# Fitting a nanobody to the helices of a nucleotidyltransferase

The target, a nucleotidyltransferase from Pseudomonadota: MAQQERFLLALQHFDKALARLHEVLAEPTETAIVRDALIQRFEFTFEAAWKAAYRWLRARGNDVDEEAAAVIPEAFARRLIADEKGWGDMRRFRNKTSHTYDEALAMQVAAFVRQDSVRLFEALLATLRERSA

The starting nanobody: QVQLVESGGGSAQPGGSLRLSCAVSGSVFNIRLAGWFRQAPGKQRELVARILTVDGYTNYADSVKGRFTISRDNGWNTVYLQSNSLKPEDSAVYYCNVLAYSRELGTVGFYWGQGTQVTVSS

Here is the predicted structure of the unmutated complex.
Amino acid sequence: MAQQERFLLALQHFDKALARLHEVLAEPTETAIVRDALIQRFEFTFEAAWKAAYRWLRARGNDVDEEAAAVIPEAFARRLIADEKGWGDMRRFRNKTSHTYDEALAMQVAAFVRQDSVRLFEALLATLRERSA
Amino acid sequence: QVQLVESGGGSAQPGGSLRLSCAVSGSVFNIRLAGWFRQAPGKQRELVARILTVDGYTNYADSVKGRFTISRDNGWNTVYLQSNSLKPEDSAVYYCNVLAYSRELGTVGFYWGQGTQVTVSS
């Protein structure tokens, strides 16, 4: 009961984070300010996403460590995600943005978010919703 | 494919009102947000109003706050923009926009309508 409640709260948090990422994605012109907002919301959404997967695993008795590097392979093994490489790439980009920031990296991450990240987040969200009971 | 058709544009006097509608149709999609943008001649397209499906949160351009209201029907088949207290600077082509995910296709897409002209006499 307590683990299921924590999962549903984490799922709601992930859902809202992804919606706010889409809000920035909907801006018609990618200025530097928009790109910075996009990266920040990507980072927040990535954290919310793998933590929702973590809570789903915990609710099913899985003793996985609460860190993205541990959760992503386990989520793949349990078929919460289909693209383990894509999720690994997201984790690596998330790590890069926490160490240093320059315009070339920011442009690379923004492109990756637009081309890959949102579909990966949406796929996980849909799967977790199907399995929320 | 998502298809969007705007209607309700036209001419108005200053202080008047128009209600814009955007009919949303197409394949199975999960709409994540919907919005209205506008573009006046020689200017960049700008956000007017946006609504998120997750919780109904709305955001408005400062220039329209208190005068314009975005809404939708319960099924997200139609998105509306109630445009009150119209000013000449509101004259523009108004576009509706949705962002939608198709689980079957594995795609996220932005979809735009054809636009509807709003002209407020000076």

The site spans two helical stretches of the target, roughly Asp15 to Glu27 and Val118 to Glu130, where charged side chains surround small nonpolar patches. All three nanobody loops, CDR1, CDR2 and CDR3, reach it. Numbering is sequential along each chain, and every mutation is in the binder. None of these binders has been made or assayed, so structures and outcomes alike are predictions.

## Around target His22 and Glu23

Binder Leu52 rests against target Ala19, and binder Leu99 against target His22. What follows from mutating leucine 52 to threonine and leucine 99 to valine?

Result: This candidate is expected to be a stronger binder and becomes the current lead. Thr52 keeps target Ala19 and adds Glu23, while Val99 only grazes His22. Target Arg20 gains a salt bridge with binder Asp55 and contact with binder Tyr57. Smaller side chains may let CDR2 settle more comfortably.

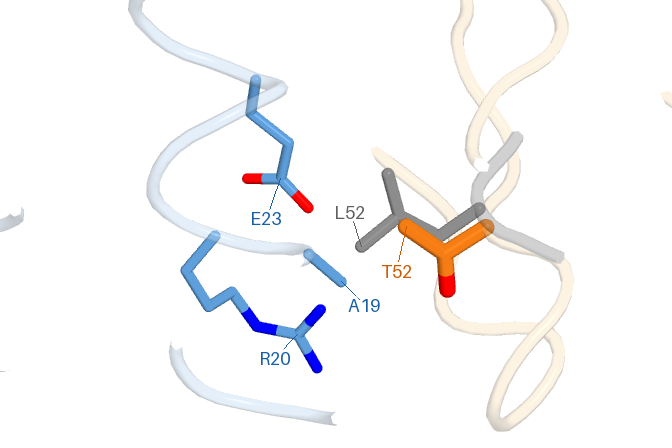
Leucine 52 to threonine, with the old side chain gray, the new one orange, and target Ala19, Arg20 and Glu23 blue. Throughout, dashed lines are the polar contacts of just the one model drawn; the text counts only contacts that most of the models share.

Binder Leu33 lies against target His22 and Glu23, while binder Asp55 touches target Lys16 and pairs with Arg20. How do leucine 33 to glutamine and aspartate 55 to glutamate fare?

Result: They are predicted to diminish binding. Gln33 merely brushes target Ala26, and Glu55 finds no lasting partner. Lost nonpolar contact, an acid too long for its place, or both could be responsible.

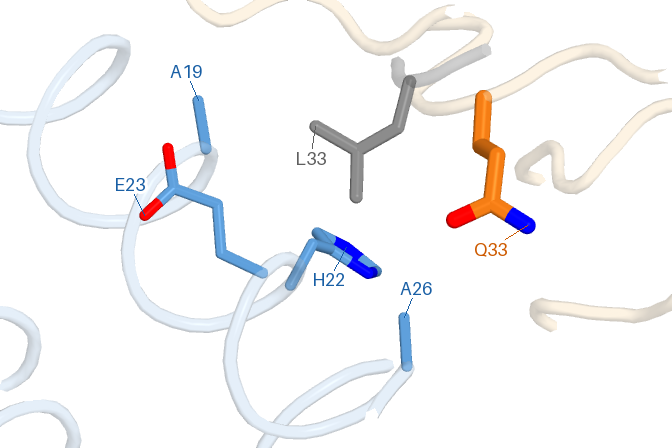
Leucine 33 to glutamine, with target His22, Glu23 and Ala26.

Binder Arg50 hydrogen-bonds to the backbone of target Glu23 and forms a salt bridge with Glu27. Binder Val54 touches target Asp15 and Lys16. What about arginine 50 to lysine with valine 54 to serine?

Result: A much weaker binder is expected, and no reliable bound arrangement emerges. Lysine offers fewer hydrogen bonds and serine less nonpolar surface, either of which might matter.

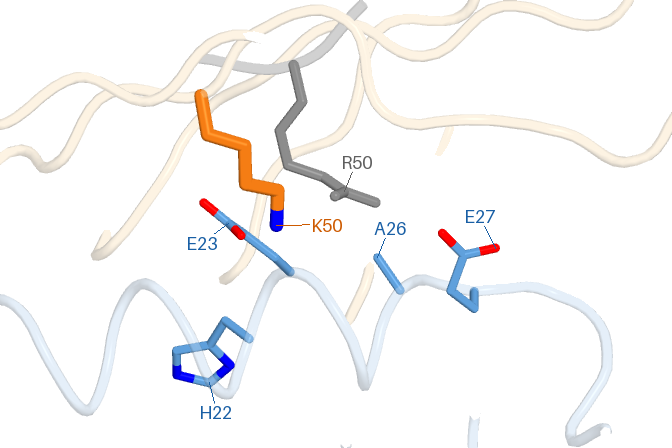
Arginine 50 to lysine, with target Glu23 and Glu27.

Binder Thr52 touches target Ala19 and, like binder Arg50, target Glu23. What happens with arginine 50 to tyrosine and threonine 52 to aspartate?

Result: The pair is expected to reduce affinity sharply, leaving the binder's placement uncertain. Removing a positive charge and adding a negative one plausibly suits the acidic target Glu23 and Glu27 poorly.

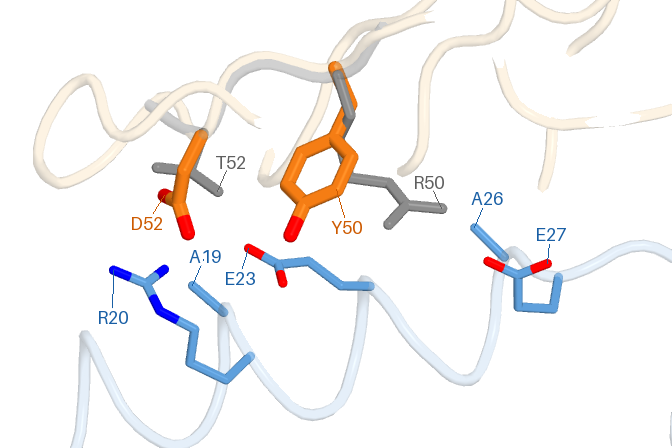
Arginine 50 to tyrosine and threonine 52 to aspartate, overlaid on the earlier pose, with target Ala19, Glu23 and Glu27.

## The CDR2 and CDR3 flanks

Binder Asp55 pairs with target Arg20, while binder Phe110 leans on target Leu25. What comes of aspartate 55 to tyrosine and phenylalanine 110 to methionine?

Result: This candidate is expected to be a weaker binder. Tyr55 touches target Arg20 but cannot form a salt bridge, Met110 has no steady contact, and binder Leu33 leaves target His22 and Glu23. The lost charge pairing is one likely cost.

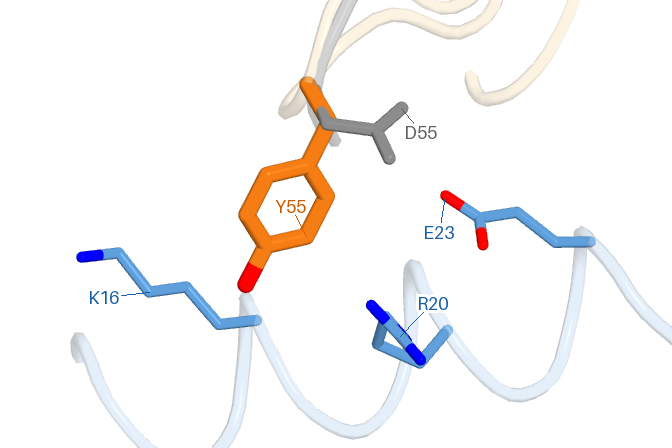
Aspartate 55 to tyrosine, the old binder overlaid on the new pose, with target Lys16, Arg20 and Glu23.

Binder Val108 sits against target His22 and Val118, and binder Arg50 holds target Glu23 and Glu27. How does the site receive arginine 50 to phenylalanine and valine 108 to phenylalanine?

Result: The two rings are predicted to diminish binding greatly, and the complex cannot be modelled with confidence. Phe50 gives up polar bonding, while Phe108 may be too bulky.

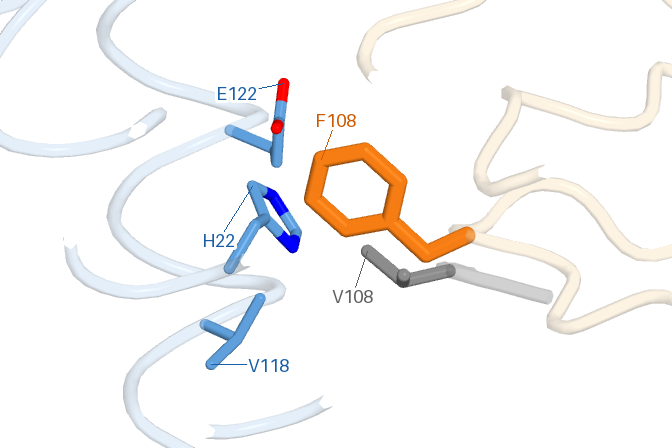
Valine 108 to phenylalanine, overlaid on the earlier pose, with target His22, Val118 and Glu122.

Binder Ala34 has no consistent target contact, whereas binder Phe110 meets target Leu25. What do alanine 34 to valine and phenylalanine 110 to asparagine do?

Result: They are expected to enhance affinity greatly, and this candidate becomes the current lead. Neither new residue steadily touches the target, so direct contacts do not explain the gain. Elsewhere, binder Thr52 gains a hydrogen bond to target Glu23, binder Arg32 reaches target Leu18, and binder Val54 regains target Ala19, though other contacts lapse. The loops may be sitting differently.

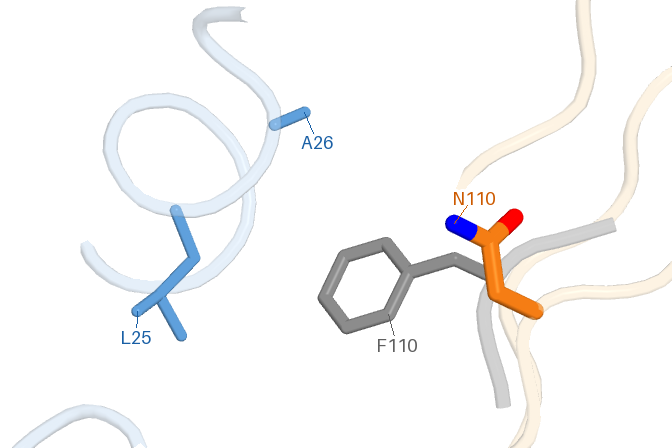
Phenylalanine 110 to asparagine, with target Leu25 and Ala26.

## Target Glu122 and the surrounding loops

Binder Arg32 forms salt bridges with target Asp15 and Glu122 and lies along Leu18 and His22. Binder Tyr101 also touches target Glu122. What is the effect of arginine 32 to histidine and tyrosine 101 to histidine?

Result: A far weaker binder is expected, with no dependable placement. Histidine is short and mostly neutral, so it probably cannot link the two acids as arginine does. Losing the tyrosine may contribute too.

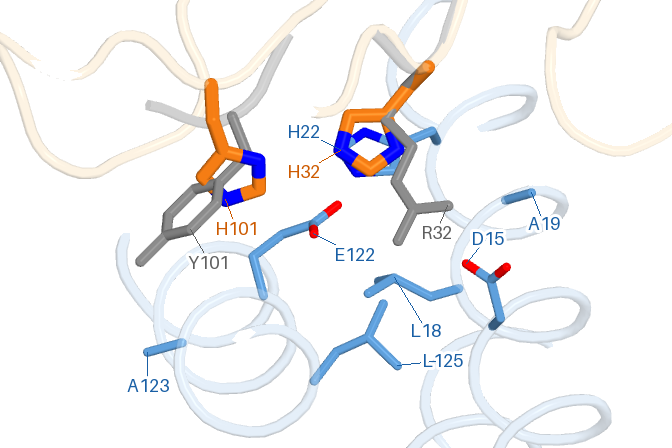
Arginine 32 to histidine and tyrosine 101 to histidine, overlaid on the earlier pose, with target Asp15, His22 and Glu122.

Binder Gly56 has no regular target partner, and binder Gly106 just skims target Arg119. What about glycine 56 to aspartate with glycine 106 to glutamate?

Result: These mutations are expected to reduce affinity. Neither acid gains a partner, and binder Thr52 loses its hydrogen bond to target Glu23. The glycines may permit loop shapes that other residues resist.

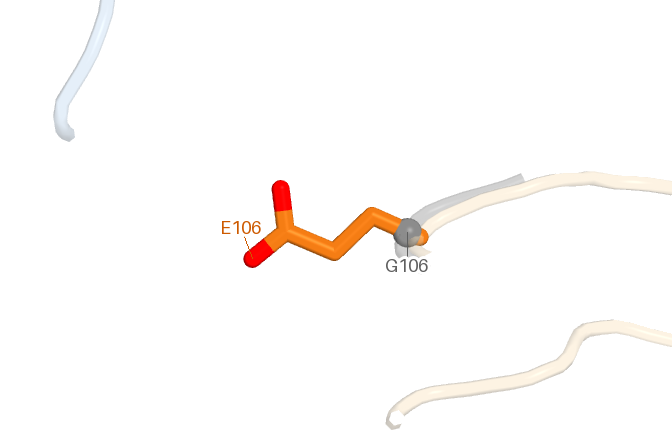
Glycine 106 to glutamate, with no target residue near enough to draw.

Binder Leu33 covers target His22 and Glu23, and binder Tyr101 meets target Glu122. How do leucine 33 to serine and tyrosine 101 to phenylalanine fare?

Result: They are predicted to diminish binding severely, and the new contacts are uncertain. Serine probably cannot replace leucine's nonpolar bulk, although removing the tyrosine hydroxyl could also matter.

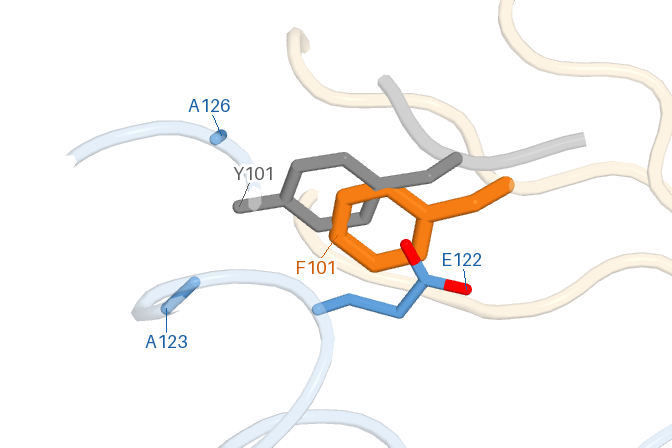
Tyrosine 101 to phenylalanine, with target Glu122, Ala123 and Ala126.

In the current lead, Arg32 links target Asp15 and Glu122, while binder Arg50 now only grazes target Glu23 and Ala26. What follows from arginine 32 to lysine and arginine 50 to lysine?

Result: Despite its unchanged charge, this candidate is expected to be a much weaker binder. Lys50 bonds with target Glu23 and Glu27, but Lys32, while keeping target Glu122 and His22, loses Asp15 and Leu18. Arginine's broad, forked tip at position 32 may be what spans both acids.

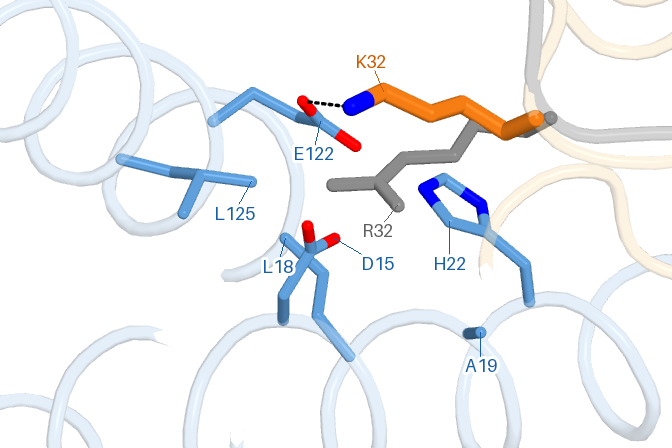
Arginine 32 to lysine, with target Asp15, Leu18, His22 and Glu122.

## Across both target helices

Binder Asp55 now pairs with target Lys16 and Arg20, and binder Gly106 lies near target Arg119. What happens with aspartate 55 to leucine and glycine 106 to arginine?

Result: The pair is expected to reduce affinity substantially, and no convincing complex emerges. Leucine cannot form salt bridges, and Arg106 might repel target Arg119.

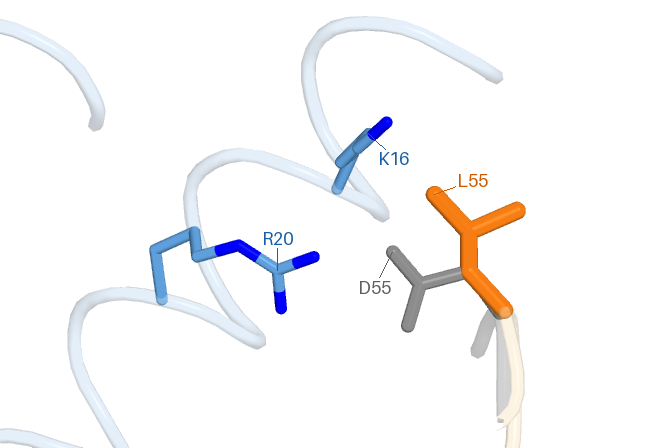
Aspartate 55 to leucine, overlaid on the earlier pose, with target Lys16 and Arg20.

Binder Arg32 holds target Asp15 and Glu122, and binder Thr52 hydrogen-bonds to target Glu23. What comes of arginine 32 to asparagine with threonine 52 to arginine?

Result: A far weaker binder is predicted, its position unresolved. Asn32 lacks both charge and reach, and Arg52 may crowd a space that accommodates threonine.

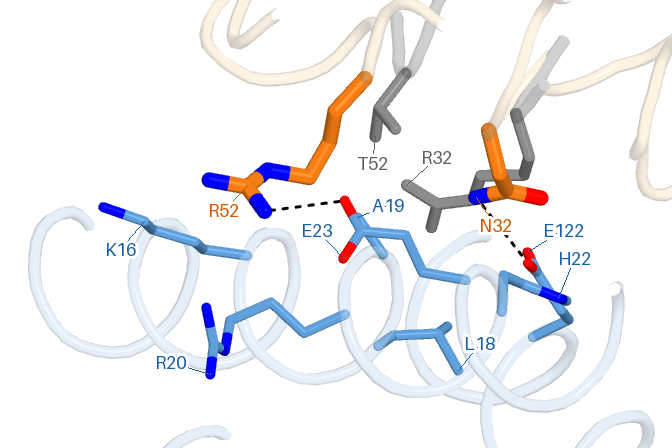
Arginine 32 to asparagine and threonine 52 to arginine, with target His22, Glu23 and Glu122.

Binder Val99 brushes target His22, and binder Val108 nestles against target His22 and Val118. What do valine 99 to proline and valine 108 to leucine do?

Result: They are predicted to diminish binding steeply, with no trustworthy contacts to inspect. Proline may distort the base of CDR3, or leucine may overfill the space at position 108.

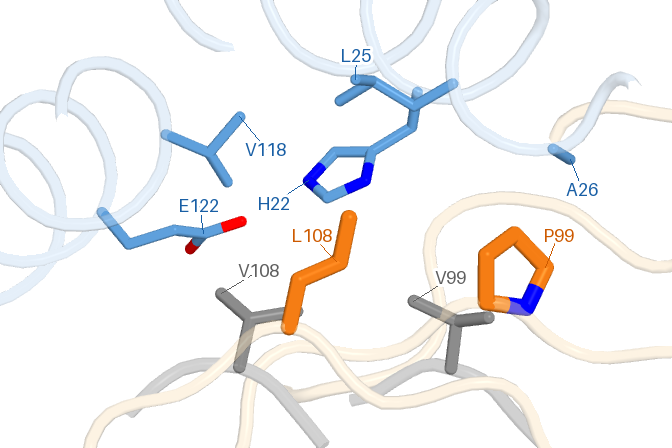
Valine 99 to proline and valine 108 to leucine, with target His22 and Val118.

Binder Thr52 bonds to target Glu23, and binder Asp55 to target Lys16 and Arg20. How does the site receive threonine 52 to lysine and aspartate 55 to glutamine?

Result: This candidate is expected to be a much weaker binder. Lys52 touches target Glu23 without forming a salt bridge, Gln55 only skims target Arg20 and Glu23, and binder Leu33 loses its contacts. The missing polar bonds probably contribute: nearby opposite charges do not necessarily pair.

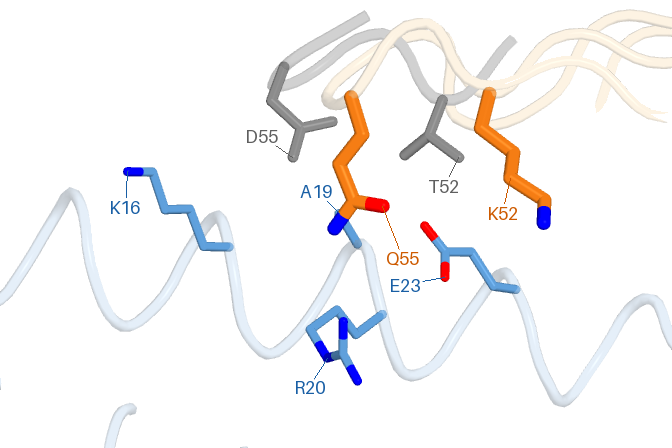
Threonine 52 to lysine and aspartate 55 to glutamine, with target Lys16, Arg20 and Glu23.

Binder Arg103 lies on target Ala126, hydrogen-bonds to Thr127 and pairs with Glu130. Binder Leu33 covers target His22 and Glu23. What about leucine 33 to serine with arginine 103 to lysine?

Result: These mutations are expected to reduce affinity greatly, leaving no clear binding arrangement. Both candidates carrying Ser33 fare badly, which casts suspicion on it, but lysine may also fail to reproduce the bonds of Arg103.

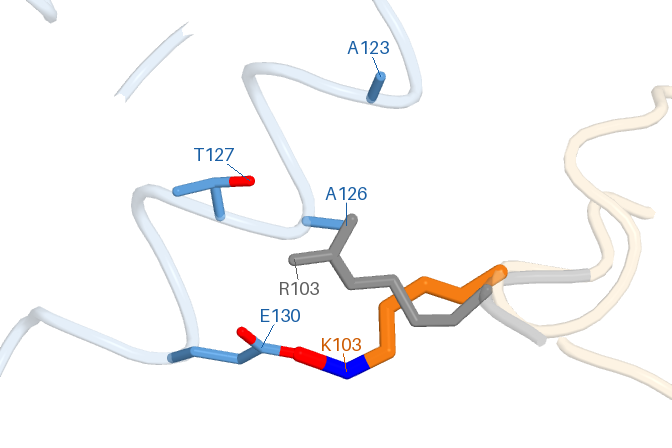
Arginine 103 to lysine, with target Ala126, Thr127 and Glu130.

## The whole interface

The best design overall: QVQLVESGGGSAQPGGSLRLSCAVSGSVFNIRLVGWFRQAPGKQRELVARITTVDGYTNYADSVKGRFTISRDNGWNTVYLQSNSLKPEDSAVYYCNVVAYSRELGTVGNYWGQGTQVTVSS

It carries leucine 52 to threonine, leucine 99 to valine, alanine 34 to valine and phenylalanine 110 to asparagine. It is expected to be a much stronger binder than the starting nanobody, though confidence in its modelled interface is moderate.

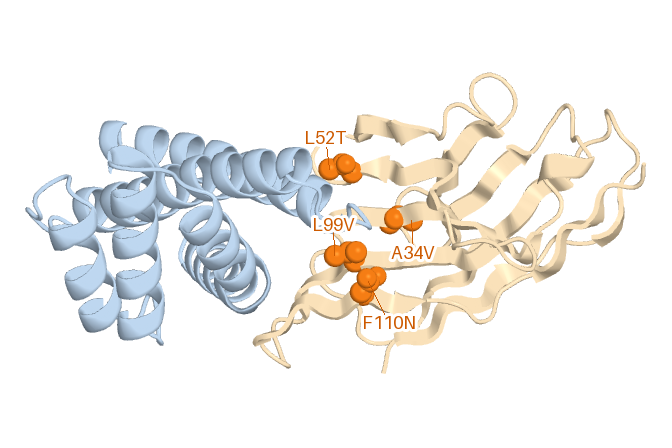
The final complex, with the target pale blue, the binder pale orange and the mutated side chains as orange spheres.

Because the mutations come in pairs, preferences at single positions are inferences. The predictions favor binder charges with a particular reach: Arg32 between target Asp15 and Glu122, Asp55 beside target Lys16 and Arg20, and Arg103 at target Thr127 and Glu130. They also favor a small hydrogen-bond donor, Thr52, facing target Glu23.

Close packing in the model comes from binder Leu33 on target His22 and Glu23, Val54 on target Lys16 and Ala19, Tyr101 on target Glu122, and the compact Val108 on target His22 and Val118. Binder Val34 and Asn110 are favored together despite lacking steady contacts, and every candidate that replaces Arg50 fares worse.

The predictions disfavor polar replacements for binder Leu33, charge at position 52, loss of the acid at 55, extra bulk at 108 and charged replacements for Gly56 and Gly106. Even swaps that preserve charge appear only in candidates predicted to be weaker, suggesting that this target wants the shape of each side chain matched as well.